# Antibody Fv variants against a Methylobacterium DUF1579 domain-containing protein

The target was a DUF1579 domain-containing protein from Methylobacterium, possibly a single domain of it.

Target sequence: MSSIRERLQGRWRITETGTWDSDDLDLVEPAFIAFEPNGAGEFRFVAVVAGLDCAYSQTDVGFRFQGSDEGDEVFGEGWAEADGADTIHGEIAFWNGDETTFKARRWPRS

Starting Fv, with heavy (HC) and light (LC) chains each numbered sequentially: VH: QITLKESGPTLVKPTQTLTLTCSFSGFSLNDYGVVSGWIRQPPGKALEWLALIRGLGIESHTTSLKTRLTISKDTSKNQVVLTMTNMDPVDTATYYCARRAFVLDNDQYYYDIWGQGTTVTVSS VL: ELVLTQPPSVSAAPGQKVTISCSGSSSNIGKYGVSWYQQLPGTAPKLLIYDNNKRPSGIPDRFSGSKSGTSATLGITGLQTGDEADYYCGTRDDNLSDVVFGGGTELTVL

In silico complex, binder last:
């Protein structure tokens, strides 16, 4: 029986957001969010690059993030939960008030 | 069953600070996807969205009241607390707490569970 | 001017059908889903419709919703005296807040 922490570990290909079209998501590189065993992580979409500080509940992961959008500092919080064995969904909220929902599929490293 | 209940004073004087508490029953505020908000309704008038707080503490506020509103949460008590400073008679209203839900496909937000409301009168 | 415009009042006889409109713009209804709330006299609002046309558990199918362009419509068939209430639409707006409400419509069942 795997914990939510174990189920959410790894890299997830972001396939949809409420705010950005799929073409825009992969502007710089394929969009993804990744959760690491030590409570760290990262996400990248459009031109945003951010590091995560994760905490886990019984049902989801919450994370604070800090990073860059084309040199401008960005930060905020988000969350994700399992939506099946190979999918997750959640939200990313920027401190300036921008926010989006997202869906992602498991995206193993080669 | 999830329920929300507002508590706090029913009468405050102008310039005082209002503190309202929303108590959650039926699940835990430790879930990071839980977003809760406050909506008010002056007597005989429409609903007015005020503010919300997200799982790890980022707030959003209606622009006109941004400097007067603070929201916090105490997960150990399963409570969300609204503070509104410098109360005025025009702030007389019923104050509701509510849980925000969303729909992924169309990025919709909506309030699916509401408290019963608490009526606050601001009068000298 | 309200962001979401509703008729102030509508009326119909028991057993009849009524519709309540909610007019918005491309920054709200034209982009995001619409919800509807019923507020019976002296009570808190209750969710009736979300995602334009979906009913929460316990809401009878005589309540229906639809959206076209920048407008949404709540339909109520088989009117009952217990349906006398105020009805509010709500949606997300890019420029204002995560949910804005319409001005409300008072339904009278004569």
């Amino acid at each position: 029986m795997s914990s939510i922490r174990e189920r959410l570990q790894g890299r997830w290909r972001i396939t949809e957001t409420g705010t950005w079209d799929s073409d825009d998501l992969d502007l710089v590189e394929p969009a993804f969010i990744a959760f690491e065993p030590n409570g760290a992580g990262e996400f990248r979409f459009v031109a945003v690059v951010a590091g995560l500080d994760c905490a886990y509940s019984q049902t989801d992961v919450g994370f604070r993030f800090q990073g860059s959008d084309e040199g401008d500092e960005v930060f905020g919080e988000g969350w994700a939960e399992a939506d099946g064995a190979d999918t997750i969904h959640g939200e990313i909220a920027f401190w300036n008030g921008d926010e989006t929902t997202f869906k992602a599929r498991r995206w193993p490293r080669s | 069953q999830i329920t929300l209940k507002e508590s706090g004073p029913t009468l405050v004087k102008p310039t005082q600070t209002l503190t309202l508490t929303c108590s959650f029953s039926g699940f835990s505020l430790n879930d990071y996807g839980v977003v809760s908000g406050w909506i008010r309704q002056p007597p005989g008038k429409a609903l007015e969205w005020l503010a919300l707080i997200r799982g790890l503490g980022i707030e959003s506020h209606t622009t006109s009241l941004k400097t007067r509103l603070t929201i916090s949460k105490d997960t150990s008590k399963n409570q969300v607390v609204l503070t509104m400073t410098n109360m005025d008679p025009v702030d007389t209203a019923t104050y509701y707490c509510a849980r925000r839900a969303f729909v992924l496909d169309n990025d919709q937000y909506y309030y699916d569970i509401w408290g019963q409301g608490t009526t606050v009168t601001v009068s000298s | 001017e309200l962001v979401l415009t509703q008729p102030p009042s509508v009326s119909a006889a028991p057993g009849q059908k009524v519709t309540i409109s909610c007019s918005g713009s491309s920054s709200n209804i034209g982009k995001y889903g619409v919800s509807w709330y019923q507020q019976l006299p002296g009570t808190a609002p209750k969710l009736l419709i979300y995602d334009n046309n979906k009913r929460p558990s316990g809401i009878p199918d005589r309540f229906s919703g639809s959206k076209s362009g920048t407008s949404a419509t709540l339909g109520i068939t088989g009117l009952q005296t217990g349906d006398e209430a105020d009805y509010y639409c709500g949606t997300r707006d890019d420029n204002l807040s995560d949910v804005v409400f319409g001005g409300g419509t008072e339904l009278t069942v004569l």

Nothing was measured experimentally; all structures and effects on binding were computational predictions.

## 1. HC G57R

The swap HC G57R, in CDR-H2, was predicted to be severely damaging relative to the starting design, which remained the incumbent. HC Gly57 had made a backbone hydrogen bond to target Glu77, whereas the arginine candidate could not be placed reliably on the target. The loop may need glycine's small size or backbone flexibility to lie against this strand.

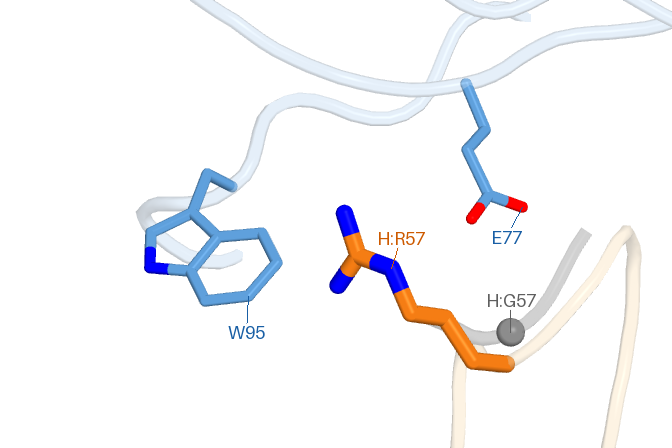
HC G57R near target Glu77 and Trp95, with the old side chain in gray, the new one in orange and target residues in blue. Each close-up shows one of several predicted models, with close polar atoms joined by dashes; the text counts only contacts that most of the models share.

## 2. HC G57R/D107N

Prediction also marked HC G57R/D107N as strongly damaging. Besides the glycine's bond to target Glu77, the incumbent had HC Asp107, in CDR-H3, resting against target Gly18 and hydrogen bonding to target Thr101. The candidate had no dependable binding mode. Because G57R alone was already severely damaging, the effect of D107N could not be judged.

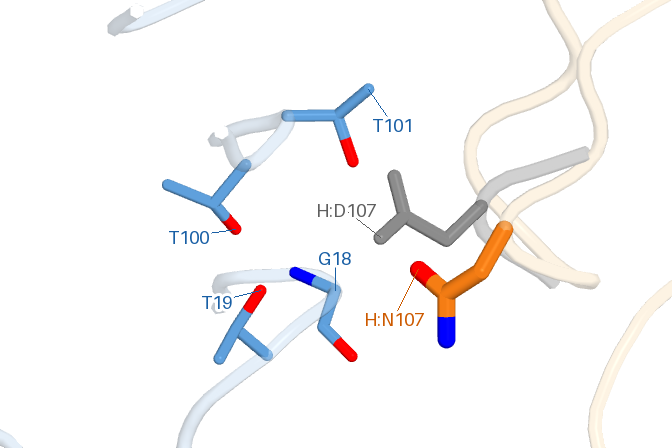
HC D107N, overlaid on the earlier design's pose, with target Gly18, Thr19, Thr100 and Thr101.

## 3. HC I58L

HC I58L was predicted to be highly advantageous, and this candidate became the incumbent. In CDR-H2, HC Ile58 had lain against target Gly76, Glu77 and Trp95. Leucine kept both the packing and the backbone hydrogen bond with Glu77, but touched target Ala93 in place of the other two residues. The side chains are equal in size and differ in branching, so leucine probably fitted this patch better in shape.

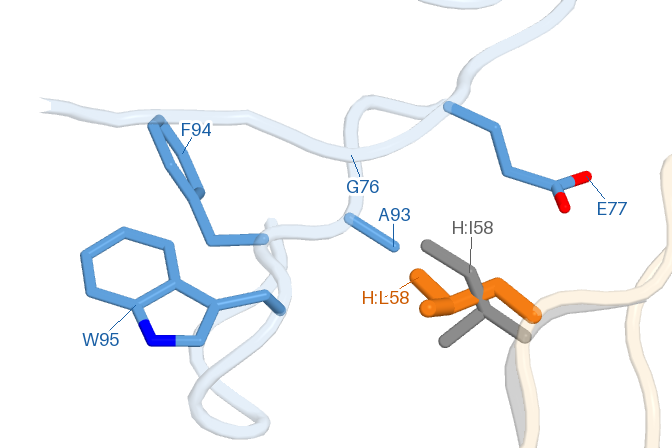
HC I58L with target Gly76, Glu77, Ala93, Phe94 and Trp95.

## 4. HC R54S

On the Leu58 incumbent, HC R54S was predicted to be very damaging. HC Arg54 had extended from CDR-H2 across target Glu77 and Ala93 and formed a salt bridge with target Glu99. No convincing complex emerged with serine, which presumably lacked both the reach and the charge to serve this acidic region.

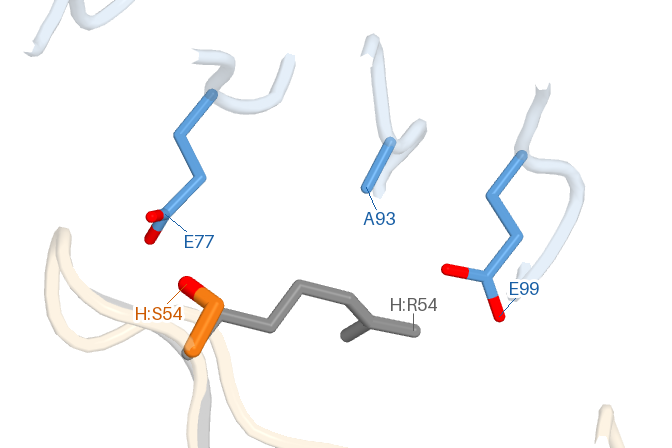
HC R54S, superimposed on the earlier design's pose, with target Glu77, Ala93 and Glu99.

## 5. HC R54K/F102V

The pair HC R54K/F102V was computed to be severely damaging. In the incumbent, HC Arg54 paired with target Glu99, and HC Phe102 in CDR-H3 leaned on target Trp79 and Thr101. The candidate's placement was too uncertain to assign contacts. Lysine keeps the charge but lacks arginine's flat, multiply hydrogen-bonding head, which may have mattered, although neither swap was tested alone.

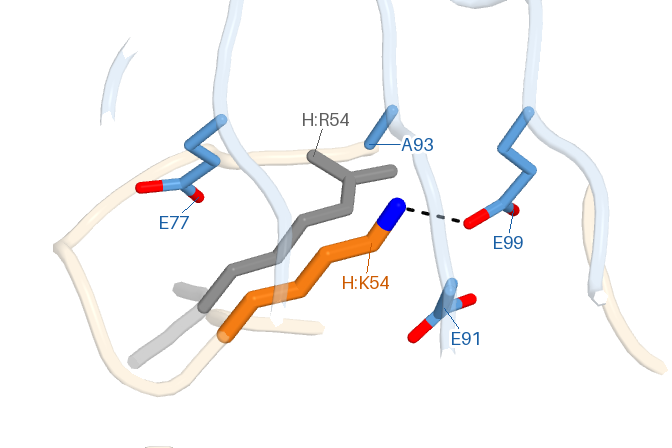
HC R54K with target Glu77, Glu91, Ala93 and Glu99.

## 6. HC Y32W/R100Y

For HC Y32W/R100Y, the predicted effect was strongly damaging. HC Tyr32, in CDR-H1, had nestled among target Ala55, Tyr56, Ser57, Asp60, Val61 and Gly62, with a backbone hydrogen bond to Asp60. HC Arg100, in CDR-H3, had formed salt bridges with target Glu91 and Glu99. The candidate had no well-defined bound position. Crowding by tryptophan, loss of the positive charge, or both could have been responsible.

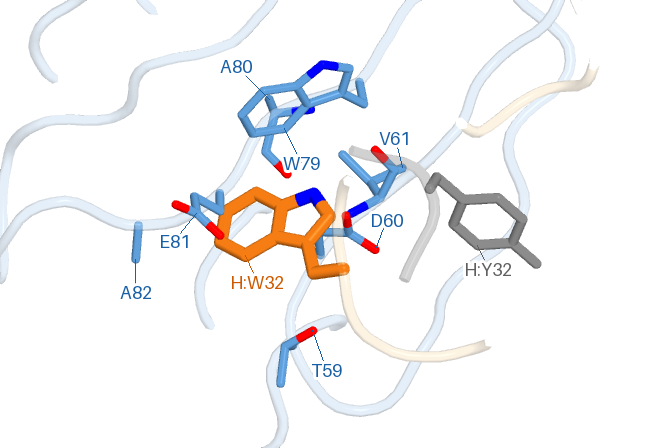
HC Y32W, overlaid on the earlier design's pose, with target residues including Thr59, Asp60, Val61 and Trp79.

## 7. HC D105Y

HC D105Y, in CDR-H3, was predicted to be highly damaging. HC Asp105 had formed a salt bridge with target Lys103 while sitting near the like charge of target Glu16. Tyrosine instead lay against Glu16 and hydrogen bonded to it, and the Fv shifted. HC Arg54 took over the salt bridge to target Glu91 from HC Arg100, while HC Asp31 and Gly33 lost their hydrogen bonds to target Thr59 and Asp60, respectively. Relief of a local repulsion apparently did not repay the lost Lys103 pairing and the disturbance to CDR-H1.

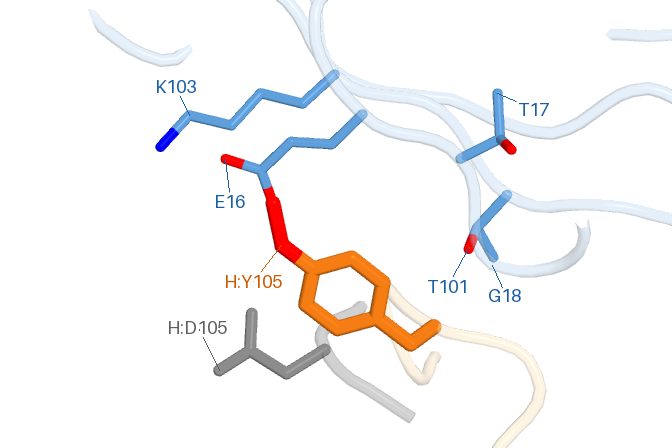
HC D105Y with target Glu16, Thr17, Gly18, Thr101 and Lys103.

## 8. HC L56F/F102V

HC L56F/F102V was predicted to be tolerated, with essentially no change, so the incumbent stayed. HC Leu56, in CDR-H2, had covered target Gly62, Phe63, Arg64 and Glu77, making backbone hydrogen bonds to the last two. Phenylalanine extended this packing to target Ala55 but lost the bond to Arg64. HC Val102 touched target Glu91 instead of Trp79 and Thr101. Elsewhere, HC Asp31 gained a hydrogen bond to target Ser57, and HC Leu104 parted from target Lys103. The swaps may each have been neutral, or their effects may have cancelled.

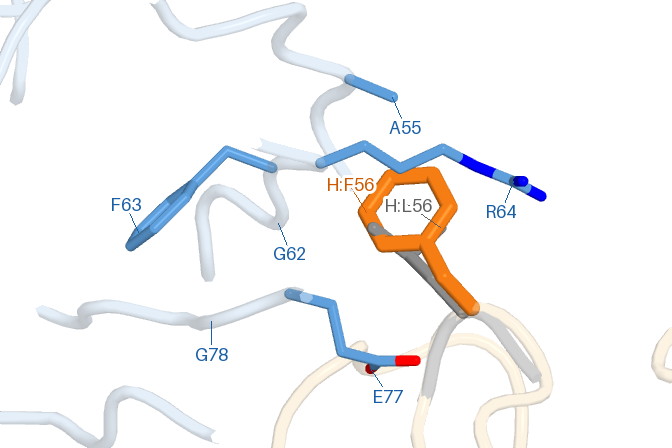
HC L56F with target Ala55, Gly62, Phe63, Arg64, Glu77 and Gly78.

## 9. HC L56Q/D105P

Together, HC L56Q/D105P were predicted to be severely damaging. HC Gln56 retained leucine's backbone bonds and packing with target Arg64 and Glu77, but no longer covered Gly62 and Phe63. HC Pro105 gave up the salt bridge to target Lys103 and made no lasting contact. Either loss could have contributed, and preserving the backbone bonds at position 56 was not enough.

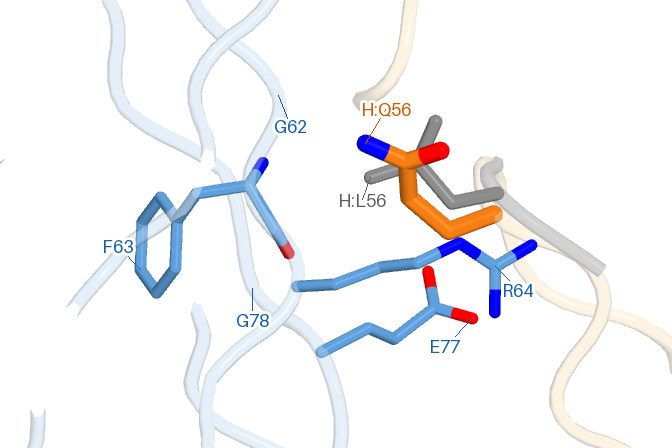
HC L56Q with target Gly62, Phe63, Arg64, Glu77 and Gly78.

## 10. HC G57H

The candidate carrying HC G57H was predicted to suffer a strongly damaging effect. Where glycine had bonded through its backbone to target Glu77, histidine yielded no trustworthy complex. Two chemically different, bulky residues had now behaved alike here, consistent with a limit on space or backbone conformation. Small replacements were not tested.

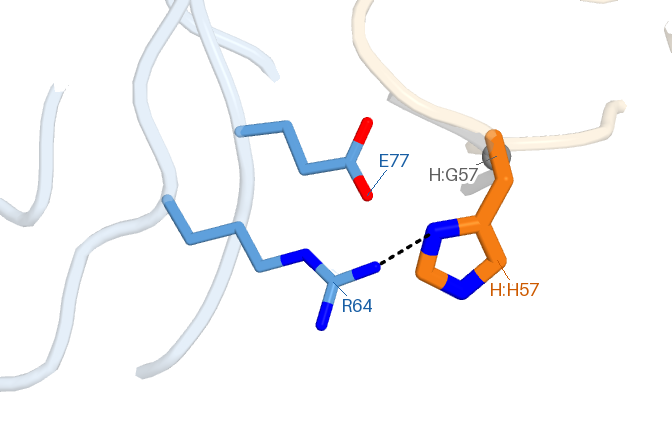
HC G57H with target Arg64 and Glu77.

## 11. HC L58N

Modelling indicated that HC L58N was highly damaging. HC Leu58 had rested on target Glu77 and Ala93, whereas the asparagine candidate could not be positioned with confidence. Asparagine branches much as leucine does but ends in a polar amide, suggesting that this position depended on hydrophobicity as well as shape.

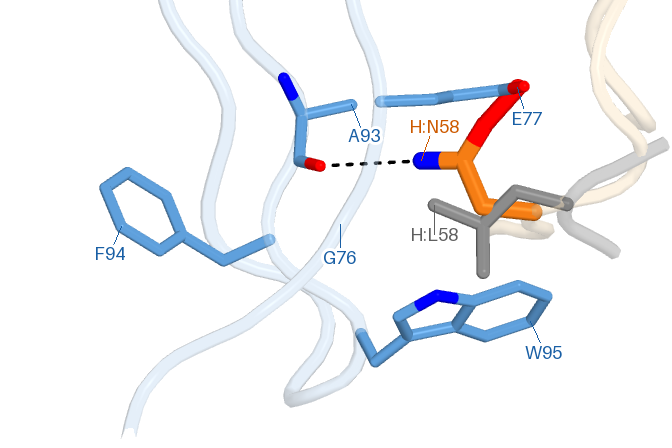
HC L58N with target Gly76, Glu77, Ala93, Phe94 and Trp95.

## 12. HC L58R/Y109N

HC L58R/Y109N was predicted to be very damaging. The first swap put a long, charged side chain where leucine had met target Glu77 and Ala93. The second removed a CDR-H3 tyrosine that had hydrogen bonded to target Glu91 and leaned on Glu99. No reliable bound structure resulted. This fitted a preference for a nonpolar residue at HC position 58, but the two effects could not be separated.

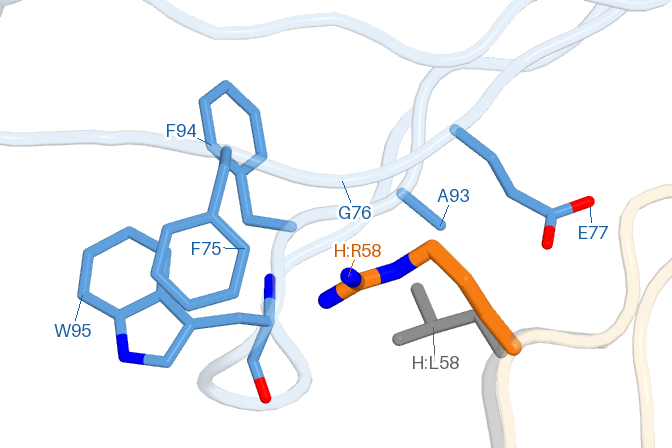
HC L58R, superimposed on the earlier design's pose, with target residues including Gly76, Glu77, Ala93 and Trp95.

## 13. HC Y109R

The swap HC Y109R was predicted to be advantageous and joined I58L in the incumbent. Arginine gave up tyrosine's hydrogen bond to target Glu91, but stayed against target Glu99 and added a salt bridge to it. HC Arg54 also gained a salt bridge to Glu91, whereas HC Asp107 lost its contacts with target Gly18 and Thr101. Better charge matching around the two glutamates plausibly outweighed those losses.

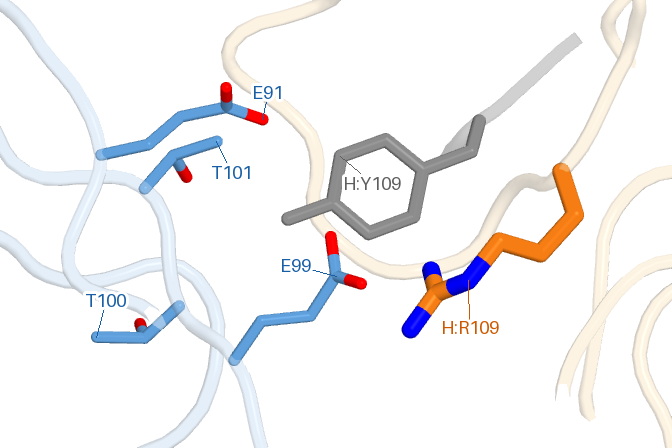
HC Y109R with target Glu91, Glu99, Thr100 and Thr101.

## 14. HC L56E

Against this incumbent, HC L56E was computed to be severely damaging. Leucine had spanned target Gly62, Phe63, Arg64 and Glu77, while glutamate left the binding mode unresolved. Although Arg64 offered a possible partner, burying a carboxylate near Glu77 was probably costly. Of the candidates altered at this position, only the one that kept it hydrophobic had been tolerated.

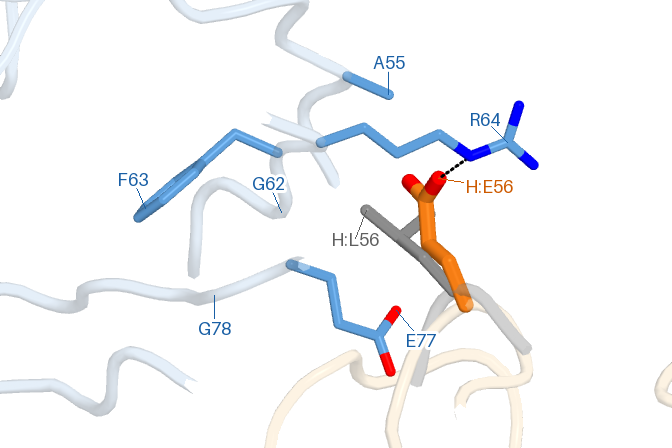
HC L56E with target Ala55, Gly62, Phe63, Arg64, Glu77 and Gly78.

## 15. HC F102V/L104V

HC F102V/L104V, both in CDR-H3, proved advantageous in the prediction and were carried forward. In the incumbent, HC Phe102 had touched target Trp79, His89, Glu91 and Thr101, of which valine kept Trp79 and Glu91. HC Val104 preserved leucine's contacts with target His89 and Lys103 and its backbone bond to Thr101, and added packing against Thr101.

HC Asp107 regained its contact with target Gly18 and its bond to the Thr101 backbone, and HC Asp31 gained a hydrogen bond to target Ser57. HC Arg54 lost its salt bridge to target Glu91. The smaller side chains may have let the loop settle more favorably, although neither swap could be credited alone.

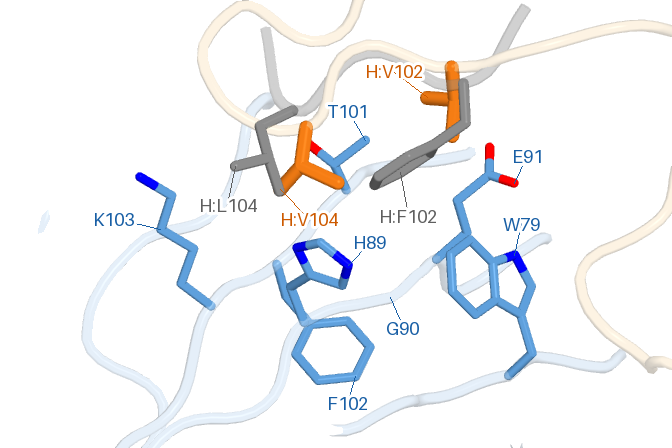
HC F102V/L104V with target residues including Trp79, His89, Glu91, Thr101 and Lys103.

## Overall design and target preferences

The best design carried HC I58L/F102V/L104V/Y109R. Together these swaps were predicted to be highly advantageous relative to the start, and the interface was modelled with confidence.

Final sequence: VH: QITLKESGPTLVKPTQTLTLTCSFSGFSLNDYGVVSGWIRQPPGKALEWLALIRGLGLESHTTSLKTRLTISKDTSKNQVVLTMTNMDPVDTATYYCARRAVVVDNDQRYYDIWGQGTTVTVSS VL: ELVLTQPPSVSAAPGQKVTISCSGSSSNIGKYGVSWYQQLPGTAPKLLIYDNNKRPSGIPDRFSGSKSGTSATLGITGLQTGDEADYYCGTRDDNLSDVVFGGGTELTVL

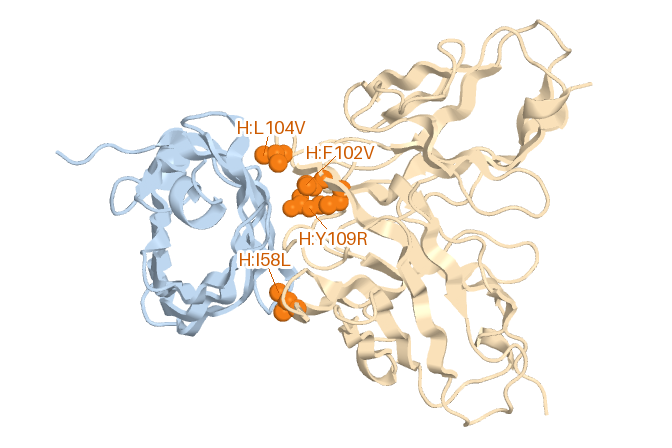
The whole final complex, with the target in pale blue, the binder in pale orange and side chains that differ from the start as orange spheres.

The predictions favored a CDR-H2 whose backbone, from HC Gly55 to Leu58, hydrogen bonded to target Glu77. This loop did best with glycine at 57, leucine at 58 and a hydrophobic residue at 56, where phenylalanine was tolerated alongside F102V. In CDR-H1, HC Tyr32 packed broadly between target Ala55 and Gly62, though it was never varied alone.

Around target Glu91 and Glu99, the predictions favored positive charge, supplied by HC Arg54, Arg100 and Arg109, with LC Arg92 also contacting Glu99. Elsewhere in CDR-H3, they favored a compact valine pair at HC 102 and 104 and aspartate at HC 105 opposite target Lys103.

The changes predicted to be worth avoiding were bulk at HC 57, a negative charge at HC 56, a polar residue at HC 58, and removal of the salt-bridging side chains at HC 54 or 105.